Side-chain changes in a helical minibinder modelled against an acetyltransferase

A protein surface that mixes aromatic rings, charged side chains and exposed loop backbone sets a binder competing demands. Nonpolar groups are best covered, yet any polar group buried along with them gives up water and needs a new partner. An acetyltransferase presented this problem to an 84-residue minibinder with three helices.

Target sequence: MITRRATVADARPIAAVQLRAWWRNYQDIVDTQHFLEWDEESRAAQWVDTLVTGLSETFVAEVAGSVCGFATVGPSREQDAAGDEGELWALYVDPPAQGAGVGTRLMAEAEQALRAAGHRAGVLRTLRDNGLARTFYERHGWSFVDGSAELHHWDTAHVLYRREL

Starting binder sequence: SNYEDAPNGKETYEKLEELDKEMRAFYKKIEKGEKTFQEIKEFEGKALPKLMDLRAKAAGVEGLKKPLEKATHTYYMIARRVLD

All structures, and whether each mutation helped or hurt binding, were computational predictions that no experiment checked. Mutations always refer to the binder, and each design was built on the running best and compared with it. The starting binder, which first held that role, could not be placed reliably on the target.

Glu31Thr + Leu83Pro scored below the starting binder. The pair removed a charge from helix 1 and put proline at the end of helix 3. Proline lacks a backbone NH and may have disturbed that end, but neither sequence had a dependable pose, so contacts offered no explanation.

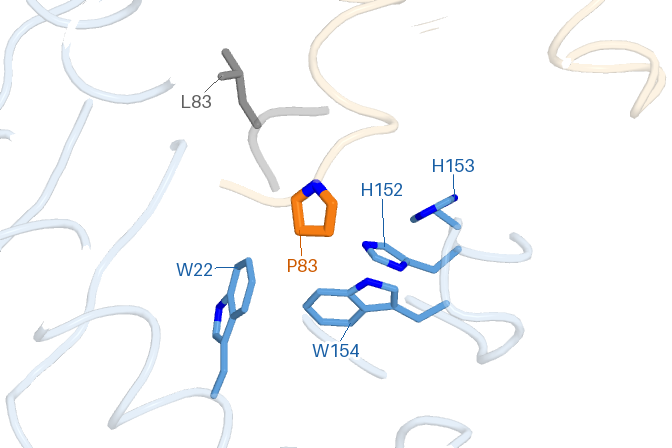
Leu83Pro near target Trp22, His152, His153 and Trp154, with the old binder overlaid on the new pose, the old side chain in gray, the new one in orange and target residues in blue. Throughout, dashed lines are the polar contacts of just the one model drawn; some don't hold up in repeat predictions, and the text doesn't count them.

Val82Asp also scored below the start. It exchanged a small, branched hydrocarbon near the end of helix 3 for a carboxylate, which is costly to bury. The binding mode remained uncertain, leaving it unknown whether that cost applied.

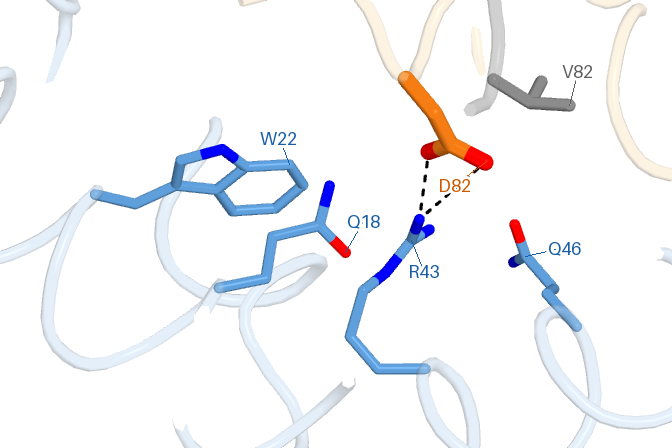
Val82Asp near target Gln18, Trp22, Arg43 and Gln46, with the old binder overlaid on the new pose.

With Phe37Pro + Asp84Tyr, the design scored below the starting binder. Helix 2 lost an aromatic ring to proline, and the acidic terminal residue became aromatic. No trustworthy pose emerged, and the effects of the two mutations could not be separated.

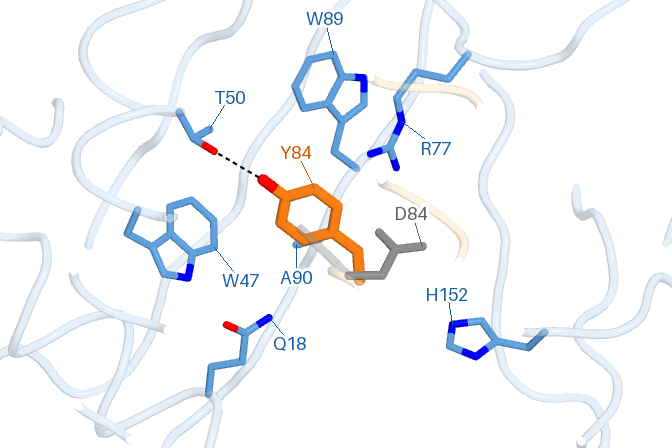
Asp84Tyr with target residues including Gln18, Arg77, Trp89 and His152.

Glu44Asp + Arg80Leu scored below the start as well. One mutation shortened an acidic side chain in helix 2, while the other replaced a positive charge in helix 3 with a hydrophobic group. The placement was again too uncertain to suggest a cause.

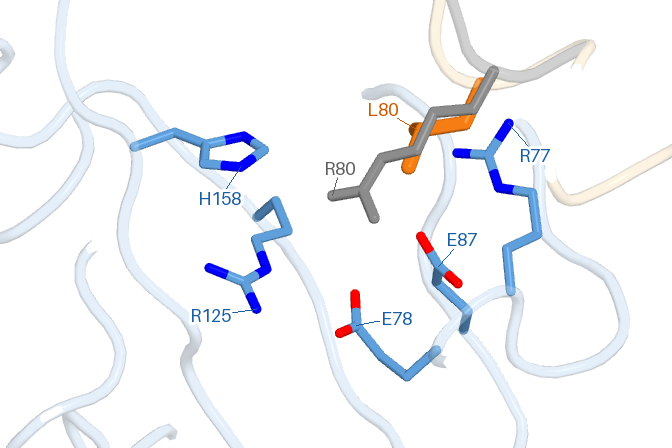
Arg80Leu with target Arg77, Glu78, Glu87, Arg125 and His158.

The pair Glu31Lys + Tyr75Met scored below the starting binder. It reversed a charge in helix 1 and traded a ring in helix 3 for a flexible thioether, without producing an interface reliable enough to interpret.

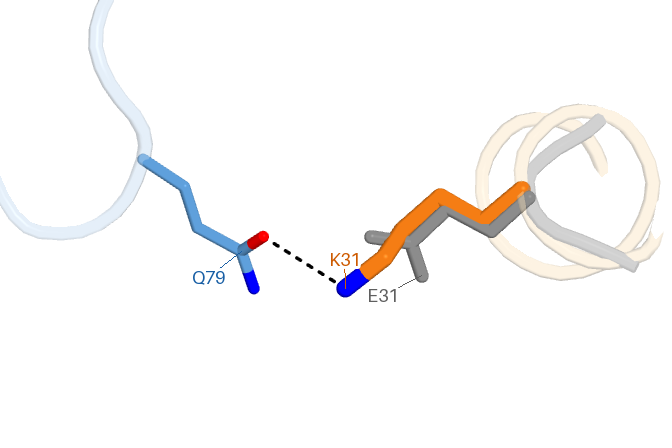
Glu31Lys with target Gln79.

Arg81Tyr scored above the start and became the running best. The binder now adopted a credible pose, in which Tyr81 of helix 3 lay against His153 in a target loop and formed a backbone hydrogen bond with it. An aromatic ring plausibly offered the histidine a flatter, less mobile partner than arginine had, although the earlier pose was too uncertain for a direct comparison.

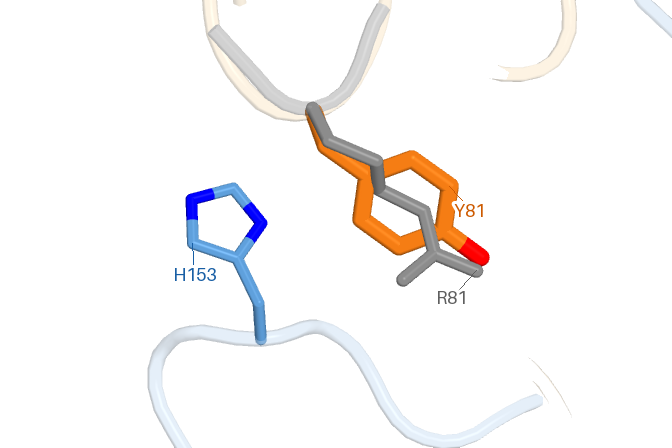
Arg81Tyr with target His153.

Ala79Leu, added to that design, scored above the running best and was carried forward. Alanine at this helix 3 position had made no persistent contact, whereas leucine reached Trp89 on a target strand. Binder Tyr75 also settled against target Leu55, while binder Leu83 lost a backbone hydrogen bond to target Arg43. Covering the indole with a larger aliphatic side chain, perhaps helped by the Tyr75 contact, seemed to outweigh that loss.

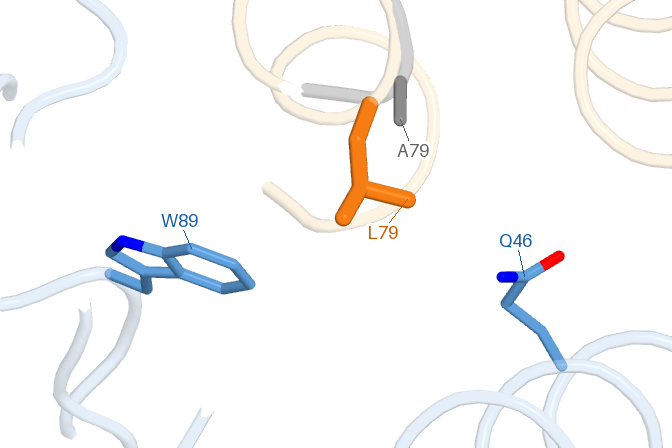
Ala79Leu with target Gln46 and Trp89.

Lys41Asp + Val82Glu scored below the running best. In helix 2, Lys41 had only grazed target Ser42 and Gln46, and Asp41 gained a salt bridge to target Arg43. Binder Phe37 also met target Trp38. However, Val82 had rested on target Gln46 and made a backbone hydrogen bond to Arg43, and Glu82 kept only marginal contact with those residues and target Trp22. The loss at position 82 was a plausible cause, though the pairing prevented a firm assignment.

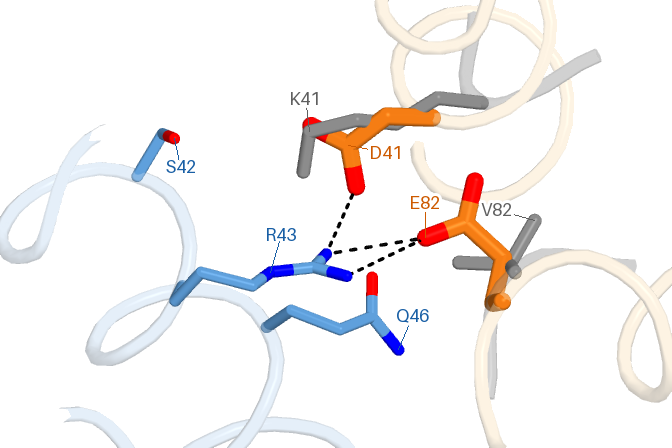
Lys41Asp + Val82Glu with target Ser42, Arg43 and Gln46.

Tyr81Asp yielded a design that scored below the running best. The short carboxylate scarcely reached target His153, losing both the packing and the backbone hydrogen bond that tyrosine had made. Binder Leu83 recovered its bond to target Arg43, and binder Asp84 formed a salt bridge with target Arg77, but these did not compensate. Together with the earlier replacement of arginine, this suggested that His153 was better matched by a ring than by either charge.

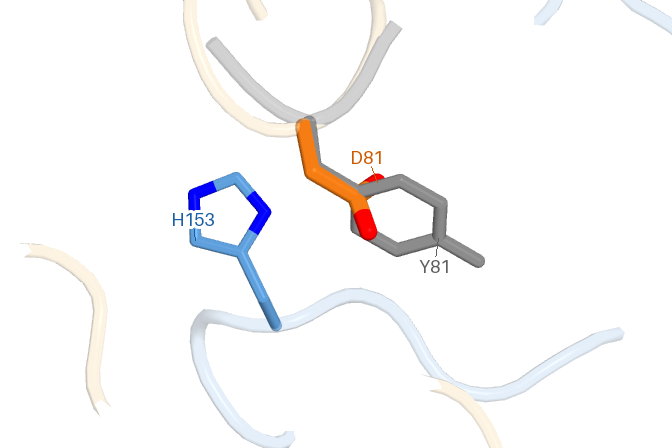
Tyr81Asp with target His153.

Glu31Tyr + Met77Asn scored below the running best. Position 31 only brushed target Gln79, whichever residue it held. In helix 3, Met77 had lain against that glutamine, while the shorter, polar Asn77 made only glancing contact with the target loop from Arg77 to Gln79. Lost packing was the likelier explanation, and asparagine also tends to favor a helix less than methionine does. The polar contacts of binder Leu83 and Asp84 appeared here too, again without a net benefit.

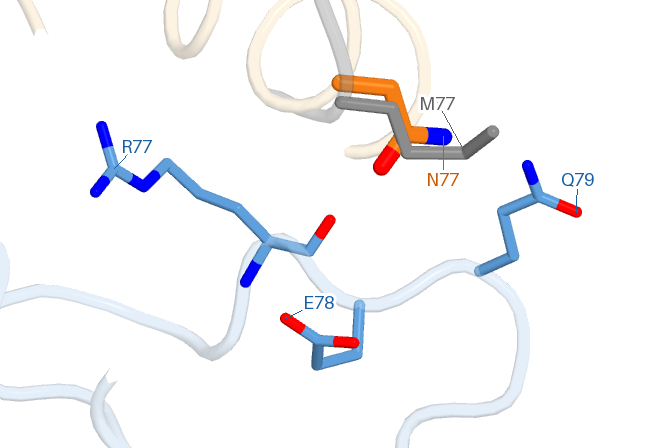
Met77Asn with target Arg77, Glu78 and Gln79.

For Tyr75Phe + Leu79Val, the result was a design that scored below the running best. Phe75 preserved the packing against target Leu55, so that contact did not need the hydroxyl. Val79, like the original alanine, had no lasting contact with target Trp89, and the gain of the salt bridge from binder Asp84 did not offset the changes. The pattern suggested that position 79 needed the reach of leucine, although valine was not tested alone.

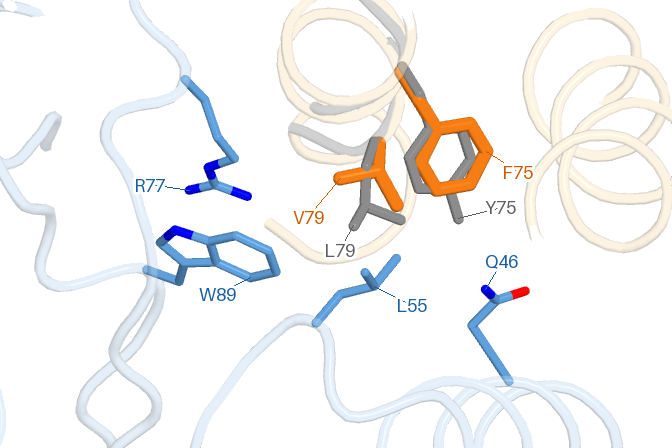
Tyr75Phe + Leu79Val with target Gln46, Leu55, Arg77 and Trp89.

His73Leu scored below the running best. In helix 3, His73 had hydrogen-bonded to the backbone of target Glu78 and packed against target Gln79. The leucine side chain cannot form such a bond, and the binder shifted, bringing its Leu73 and Thr72 against target Leu55. Binder Lys41 and Arg55 gained salt bridges to target Glu37 and Asp49, respectively, but binder Phe37, Leu48 and Tyr75 lost their packing on target Glu37, Thr53 and Leu55. The histidine therefore appeared to help hold the binder in register.

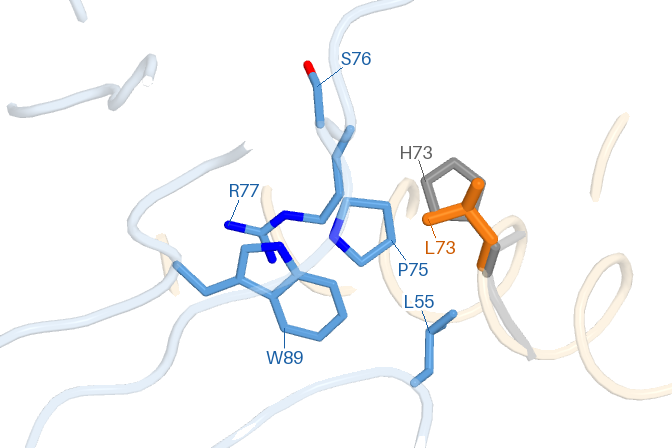
His73Leu near target Leu55, Pro75, Ser76, Arg77 and Trp89, with the old binder overlaid on the new pose.

Val82Trp likewise scored below the running best. The indole kept contact with target Gln46 and reached target Trp38, which binder Phe37 now touched as well, and binder Asp84 paired with target Arg77. However, the backbone hydrogen bond from position 82 to target Arg43 disappeared. Since aspartate and glutamate had also featured in lower-scoring designs, a compact, nonpolar residue may have been best at seating the backbone there.

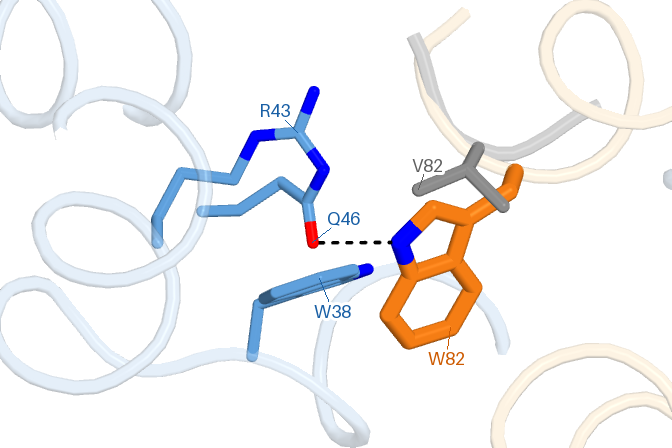
Val82Trp with target Trp38, Arg43 and Gln46.

Lys28Asp + Tyr76Arg scored far above the running best and replaced it. Position 28, in helix 1, had no sustained target contact before or after. In helix 3, Tyr76 had packed against target Leu55, Pro75, Arg77 and Trp89. Arg76 retained the last three contacts and hydrogen-bonded to the backbone of Leu55. Binder Phe37 and Lys41 also packed against target Trp38, and binder His73 gained a hydrogen bond to the backbone of target Gln79. Arginine probably suited this spot because its long chain could pack while its tip donated a hydrogen bond. Neither mutation was tried alone, however, so a contribution from Asp28 remained possible.

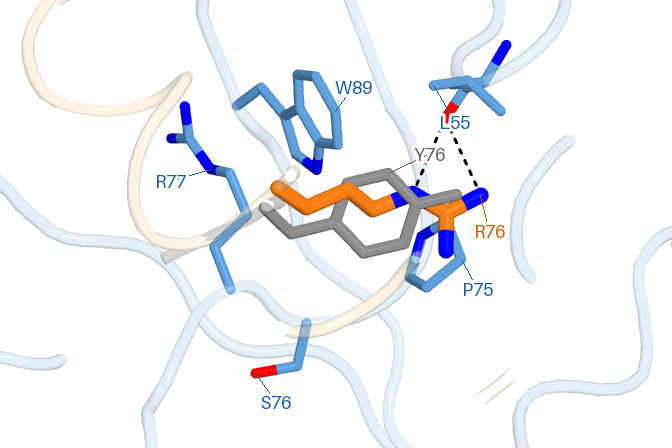
Tyr76Arg with target Leu55, Pro75, Ser76, Arg77 and Trp89.

Arg80Ala + Tyr81Arg scored far below the new running best, and the binder no longer had a reliable pose. Arg80 had packed against target Arg77 and formed a salt bridge with target Glu78, despite lying near the like charges of target Arg77 and Arg125. Tyr81 had covered target His153. Removing these neighboring supports together plausibly unseated helix 3, but the share of each could not be determined.

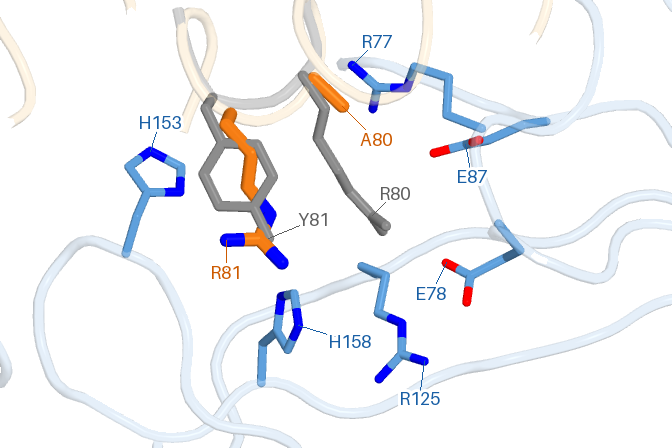
Arg80Ala + Tyr81Arg overlaid on the earlier design's pose, with target Arg77, Glu78, Glu87, Arg125, His153 and His158.

The best design overall carried Lys28Asp + Tyr76Arg + Ala79Leu + Tyr81 in place of Arg81. It scored far above the starting binder, and its interface was predicted with confidence.

Final binder sequence: SNYEDAPNGKETYEKLEELDKEMRAFYDKIEKGEKTFQEIKEFEGKALPKLMDLRAKAAGVEGLKKPLEKATHTYRMILRYVLD

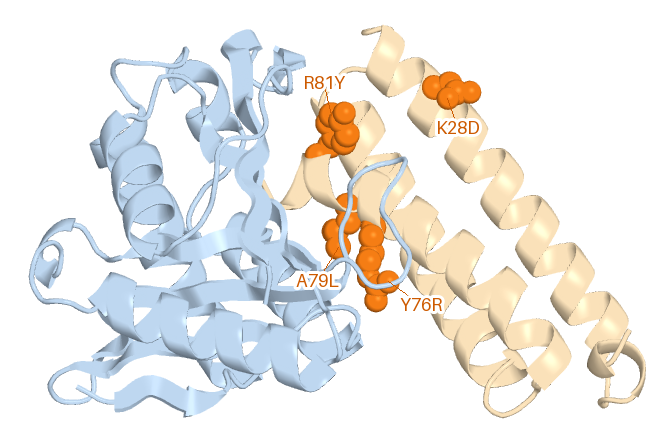
The whole final complex, with the target in pale blue, the binder in pale orange and side chains that differ from the start as orange spheres.

Overall, the predictions favored an interface carried mainly by binder helix 3. The clearest preferences were for an aromatic ring at position 81 against target His153, leucine at 79 to reach target Trp89, a hydrogen-bonding histidine at 73 beside the backbone of target Glu78 and Gln79, and compact valine at 82 near target Arg43 and Gln46. Evidence from paired mutations also supported arginine at 76 to meet the backbone of target Leu55, methionine at 77 against target Gln79, and arginine at 80 opposite target Glu78. In the final model, a ring at binder position 75 covered target Leu55, while Phe37, Lys41, Leu48 and Met52 of helix 2 added packing along target Glu37, Trp38, Asp49 and Thr53.

The predictions argued against charged residues at binder position 81, acidic or bulky ones at 82, short ones at 79 and leucine at 73. They also disfavored trading existing packing or backbone hydrogen bonds for new salt bridges, which repeatedly appeared in designs that scored below the running best.